Researcher: The target is exodeoxyribonuclease III (XthA) from Euryarchaeota: MTCSRVGLEEKGRGIDTNLDQTRDPEGRVLHTKHGELHCINIYLPNGGASIERQNYKDQWLEDLLIWSQRFIDSDEPTLLCGDLNIAHTEDDIWNPSGNRRTSGFLEHERQWFSRLLDAGWHDLLRIHFGVVKGPYTWWSNRGRARELDRGWRIDYILANQAAKDLFKSAEVMREGGLVVSDHAPLIVDLEM

The starting design is a 64-residue minibinder: MKIRVILLQLPGGVSVDEVAAELSVGALEVQVAVLRPAPTEDTLGEDEDRRHRRHVIIVLRLPQ

Backbone model:
């Protein structure tokens, strides 16, 4: 769901392929425009339930990488926002050594995320905070993970170059997230 | 013009207006592109909270 006070034009849903056989039957991608700003609302599949779900996620990752290239080649400011169900680096998870075989921290998933950034997406939260542990965006309901800050950074706001050039500040609202969600809200500010 | 983009994950039954009040962003006029629900969003063994979770982006203009 995408909400706006600065206009909203629906640009598309799902990931288009040459074969048009992946209409996004799970409803994971929404592309909108707000004045000159493009926003892509995305929820990547979770691969943790089964090998079949992990295989689905892995194919989805490749399709997204290909589809998203259109925004890298654009001079229109674009944000790719959502739960990507991947912790990119060892700084993005509280216990990297314990999770190397866990969906969301698999070596090939982390390498895919590096390929996404190498293609021209900018991780605005990582840029803002620098090379530090966290800030985490999600905590399990188990083992008092929130209280012990045993989290993952799996929520992202990525920018193409045009949007990165407008970027001013970011925040992870840890206190705000405790009331309504097991994820913390992410905030970025742009100067258009 | 300053633009604020907010990304959040809402549990089922939480209103966008309640979230707006918590984040001190005021009342929202919601222009929603309706996401078609997948036939079963993450129903393949995931818990009920994940099935009803909403992935929300809010785009705001900030005062200068």

Where does it sit?

Modeller: Its first strand pairs with the target's strand from Leu186 to Leu190, its second runs past target Leu8 and Leu30, and its third lies along the target's N-terminus, reaching Asn41 and Tyr43. All structures and binding changes here are computed, not measured.

Researcher: Binder Glu41, in a loop, rests against target Tyr43. What does E41P do to binding?

Modeller: Nothing notable; predicted binding holds steady. Proline lies against target Arg53 instead, so the acid seems dispensable. The starting design remains the baseline, the best so far.

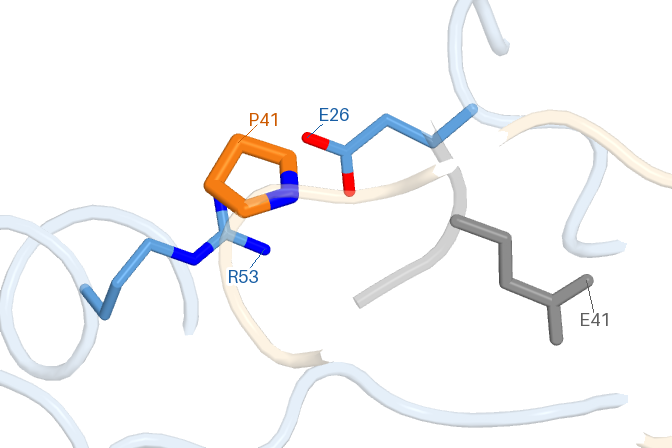
E41P near target Glu26 and Arg53, with the old side chain gray, the new one orange and target residues blue. These views use one predicted model apiece and draw its polar contacts as dashes; the text follows the consensus of the predictions, so the two can differ.

Researcher: Binder Leu28, on the second strand, touches target Arg5. Does L28I compromise binding?

Modeller: No, it is predicted to match the baseline, which stays. Isoleucine also touches Arg5, and either hydrophobic shape seems to serve.

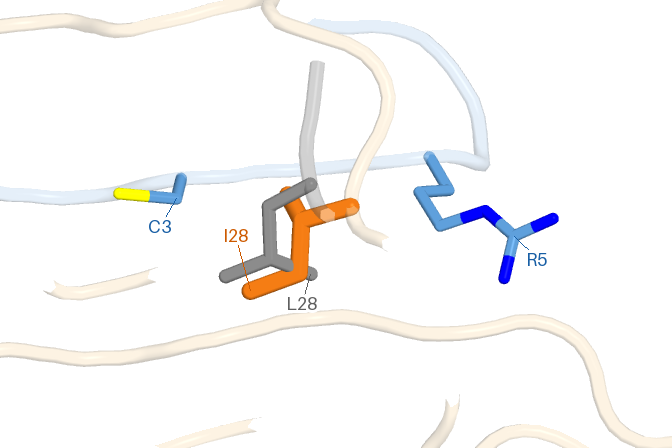
L28I beside target Cys3 and Arg5.

Researcher: Binder Leu44 is a loop residue with no lasting target contact. Would L44Y disrupt binding?

Modeller: No, modelled binding looks undisturbed. Tyrosine finds no steady partner either, which probably explains the tie. Leucine stays.

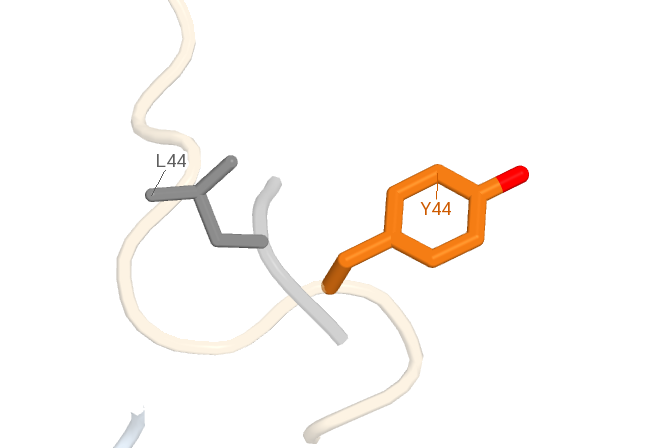
L44Y, with no target residue close enough to draw.

Researcher: Back to binder Glu41 and its contact with target Tyr43. Is E41L worth synthesizing for tighter binding?

Modeller: Probably not; predicted binding is unchanged. Leucine keeps the Tyr43 contact, and binder Asp42 and Thr43 now reach target Asn46. With acid, proline and leucine all comparable, this position seems permissive. Glu41 stays.

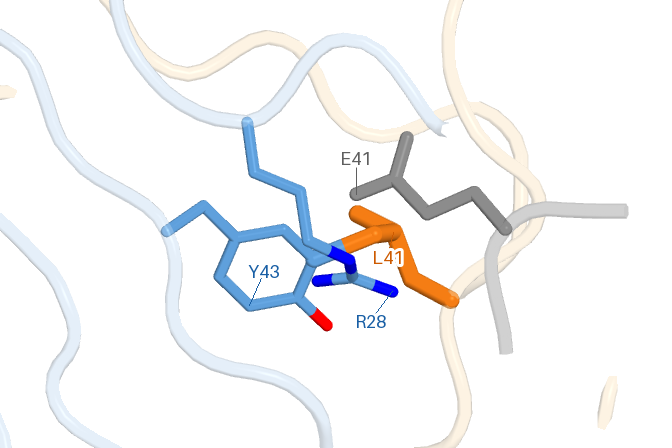
E41L near target Arg28 and Tyr43.

Researcher: Binder Pro39, in the same loop, only grazes target Glu26. Does P39I improve complementarity?

Modeller: No, computed binding is the same. Isoleucine makes no persistent contact, so its hydrophobic surface presumably goes unused. The baseline stands.

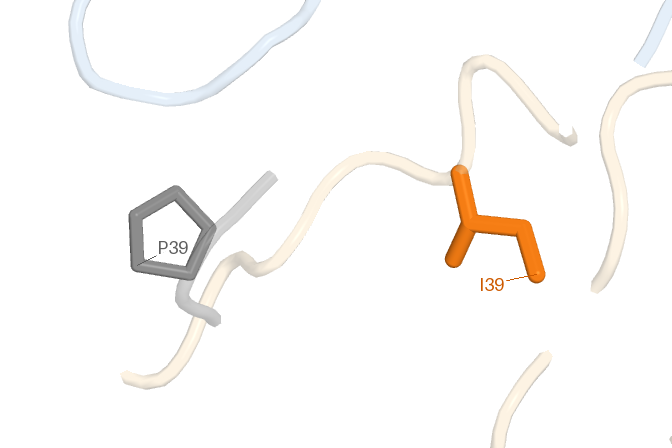
P39I, with no target residue within drawing range.

Researcher: Binder Ala27, just before the second strand, hydrogen-bonds through its backbone to target Arg5. How would you classify A27F?

Modeller: Affinity-enhancing in the prediction, and it becomes the baseline. Phenylalanine settles against target Cys3, while the backbone bonds to Arg5 now come from binder Gly26 and Leu28. The ring may cover nonpolar surface that alanine cannot reach, helping to seat the loop.

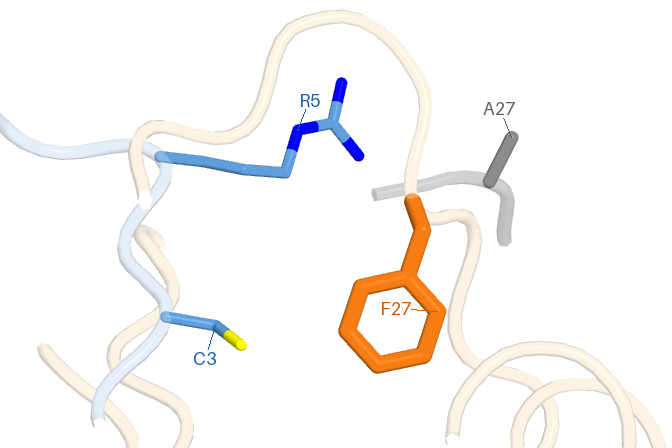
A27F beside target Cys3 and Arg5.

Researcher: Binder Pro37, in a loop, brushes target Glu26 and Gly27. What does P37K do to binding?

Modeller: It weakens predicted binding, so proline stays. Lysine finds no stable partner, despite the nearby acid. Binder Leu35 loses target Arg13 and Gly27, and binder Gly26 loses its bond to Arg5. Proline's rigidity may be what positions the neighbouring strand.

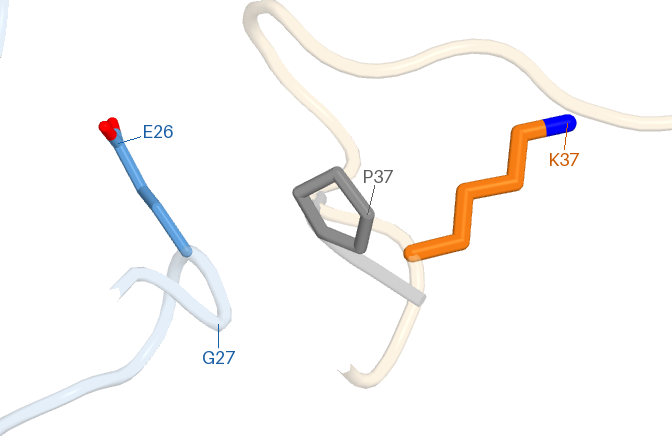
P37K near target Glu26 and Gly27.

Researcher: On the third strand, binder His55 makes backbone bonds to target Met1 and Asn41 and touches Tyr43. Binder Ile57 pairs with target Met1 and Cys3 and contacts Thr2, Asn41 and Cys81. Does H55R+I57V compromise binding?

Modeller: Yes, the prediction is worse, and the pair is dropped. Arginine keeps histidine's contacts and adds a hydrogen bond to Tyr43, while valine trades Cys81 for Cys39. Binder Asp42 and Thr43 lose their hold on target Tyr43, perhaps displaced by the long arginine, but neither mutation can be blamed individually.

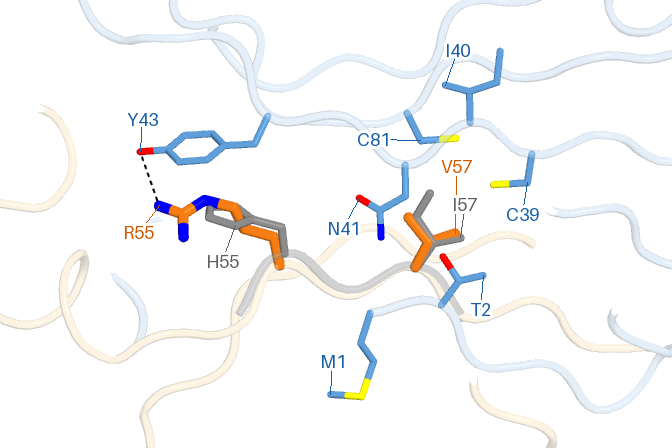
H55R+I57V among target Met1, Cys39, Asn41, Tyr43 and Cys81.

Researcher: Binder Val5, on the first strand, pairs with target Val188 and leans on Leu79. Would V5F disrupt binding?

Modeller: Yes, modelled binding suffers, so valine stays. The ring keeps both contacts and reaches target Leu37, Cys39 and Leu190, yet binder Ile3 loses target Met192 and binder Asp42 loses target Tyr43. Phenylalanine may be too bulky here, shifting its neighbours even as it touches more.

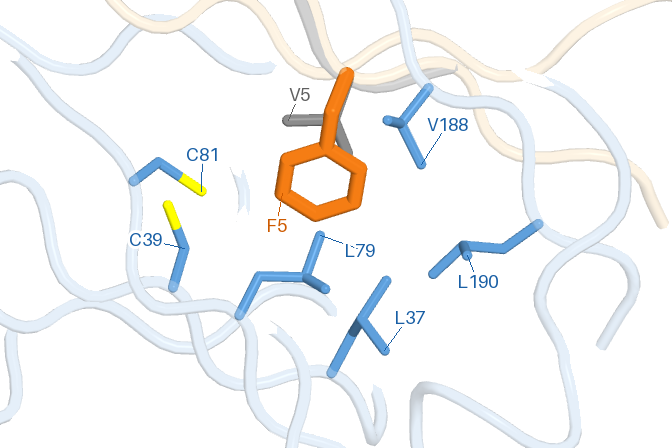
V5F among target Leu37, Cys39, Leu79, Val188 and Leu190.

Researcher: Binder Leu7, also on the first strand, pairs with target Leu186 and nestles against it, Cys81, Gly82 and Ile157. Binder His55 still touches target Met1, Asn41 and Tyr43. Is L7V+H55F worth synthesizing?

Modeller: Yes, likely worth it: the predicted gain is large, and this becomes the baseline. Valine keeps Cys81, Ile157 and the backbone pairing, giving up the other contacts. Phenylalanine keeps Asn41 and Tyr43 but releases Met1. Binder Val5 now presses on target Val188, and binder Gln9 gains hydrogen bonds to target Asp83 and His183. The smaller, strand-favouring valine may let the strand sit closer, and phenylalanine may suit the tyrosine ring, but the credit belongs to the pair.

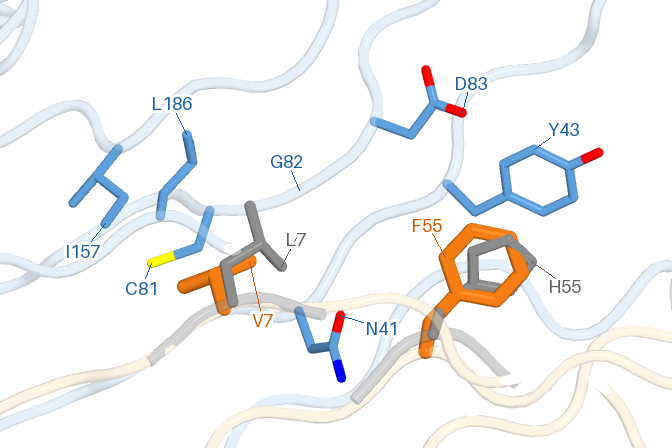
L7V+H55F with target Asn41, Tyr43, Cys81, Asp83, Ile157 and Leu186.

Researcher: Binder Gln31, on the second strand, hydrogen-bonds to target His34 and the backbone of Val6 and Gly7, and touches Leu8. Binder Arg50, in a helix, forms a salt bridge with target Asp182. Does Q31E+R50Y improve complementarity?

Modeller: No, predicted binding is level, so the baseline stays. Glutamate keeps the His34 bond and moves its backbone bond to Leu8. Tyrosine lies against Asp182 and bonds to its backbone, possibly compensating for the lost salt bridge.

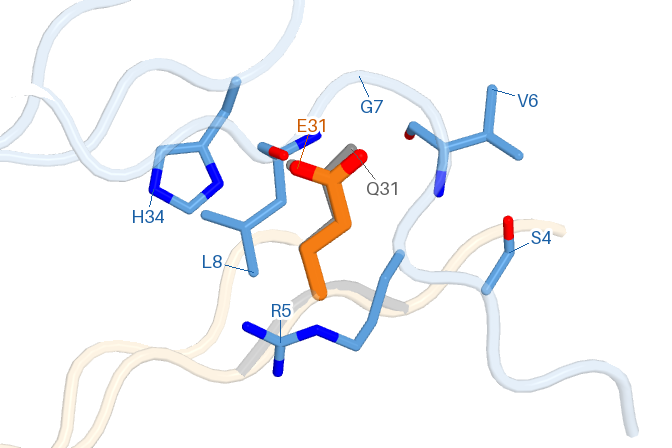
Q31E near target Val6, Gly7, Leu8 and His34.

Researcher: How would you classify Q31E alone, replacing the same amide beside target Val6, Gly7, Leu8 and His34?

Modeller: Neutral in the prediction, and not adopted. Glutamate bonds to His34 and the backbone of Gly7 and Leu8, so either polar group apparently finds partners. This also suggests that R50Y has little effect.

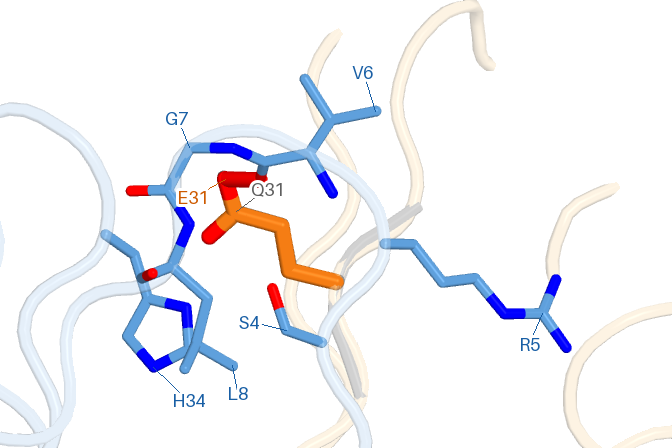
Q31E alone, beside target Val6, Gly7, Leu8 and His34.

Researcher: Binder Ile57 now contacts target Cys39, Asn41 and Cys81, and binder Gln31 still holds target His34. What does Q31E+I57T do to binding?

Modeller: Predicted binding holds steady, as does the baseline. Glutamate again bonds to His34 and the Leu8 backbone. Threonine keeps Cys39, loses Cys81 and hydrogen-bonds to Asn41, which may offset its smaller hydrophobic surface.

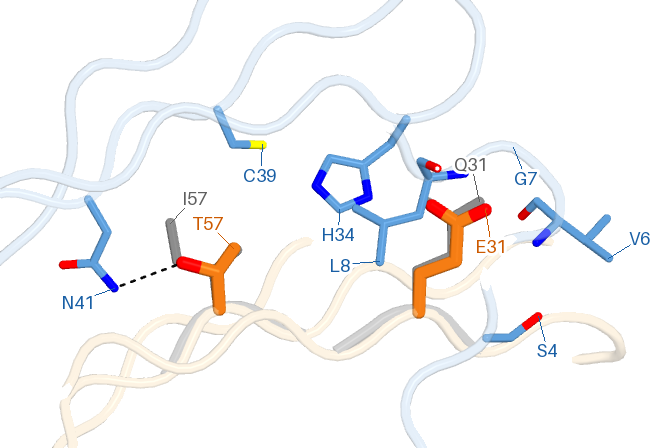
Q31E+I57T with target Leu8, His34, Cys39 and Asn41.

Researcher: Binder Ala38, in a loop, touches target Glu26 and pairs with its backbone. Ile57 has those same three target partners. Does A38K+I57T compromise binding?

Modeller: No, it is computed to match the baseline and is not kept. Lysine retains the Glu26 contacts and bonds to the backbone of target Pro25. Threonine repeats its Asn41 bond, so position 57 seems to tolerate a small polar branch.

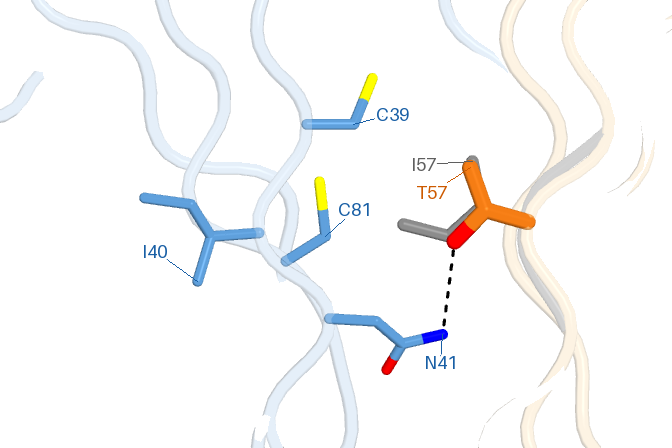
I57T among target Cys39, Ile40, Asn41 and Cys81.

Researcher: Would A38K by itself, at that contact with target Glu26, disrupt binding?

Modeller: No, predicted binding looks undisturbed, and alanine stays. Lysine keeps the contact and backbone pairing but forms no salt bridge with Glu26. The position probably works mainly through its backbone.

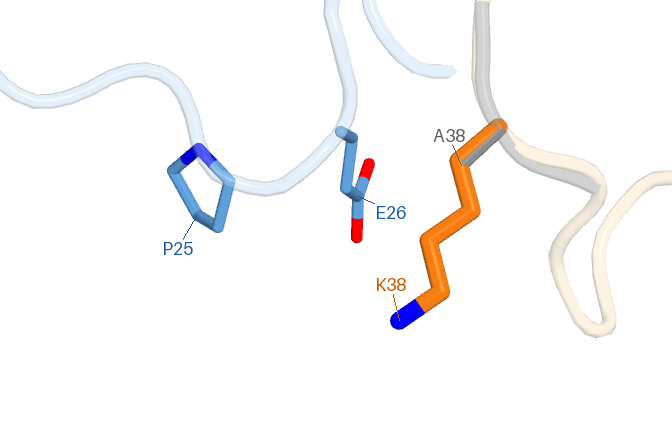
A38K beside target Pro25 and Glu26.

Researcher: Which design comes out best?

Modeller: The one carrying L7V+A27F+H55F, predicted to bind far better than the start, with a confidently modelled interface: MKIRVIVLQLPGGVSVDEVAAELSVGFLEVQVAVLRPAPTEDTLGEDEDRRHRRFVIIVLRLPQ

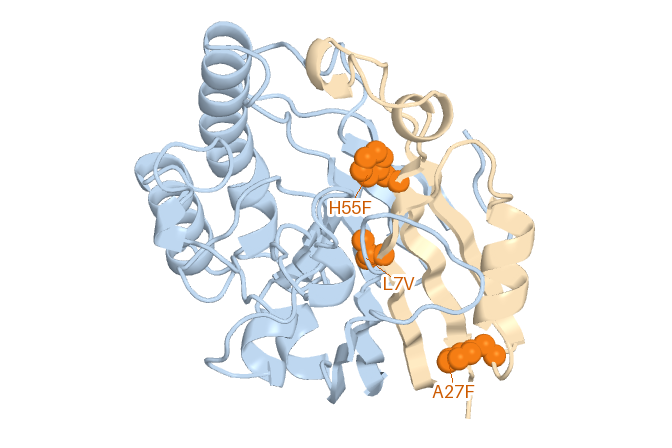
The final complex, with the target pale blue, the binder pale orange and the mutated side chains as orange spheres.

Researcher: What does this target want from a binder?

Modeller: The predictions favour a first strand paired with target Leu186 through Met192, with compact hydrophobic residues at binder positions 3, 5 and 7. Alongside them, binder Arg4 forms a salt bridge with target Asp189, and binder Gln9 bonds to target Asp83, Asp155 and His183, though neither is varied here.

They favour phenylalanine at binder 55, against target Tyr43, together with valine at 7. Phenylalanine at 27 helps when introduced, although it has no steady contact in the final model. Binder 31 accepts an amide or acid beside target His34, and 57 accepts isoleucine or threonine beside target Cys39 and Asn41. The substitutions tried at 28, 38, 39, 41, 44 and 50 offer no predicted gain.

They disfavour a bulky ring at binder 5, lysine in place of Pro37, and the H55R+I57V pair. Preserving the fit of the strands appears to matter more than adding contacts.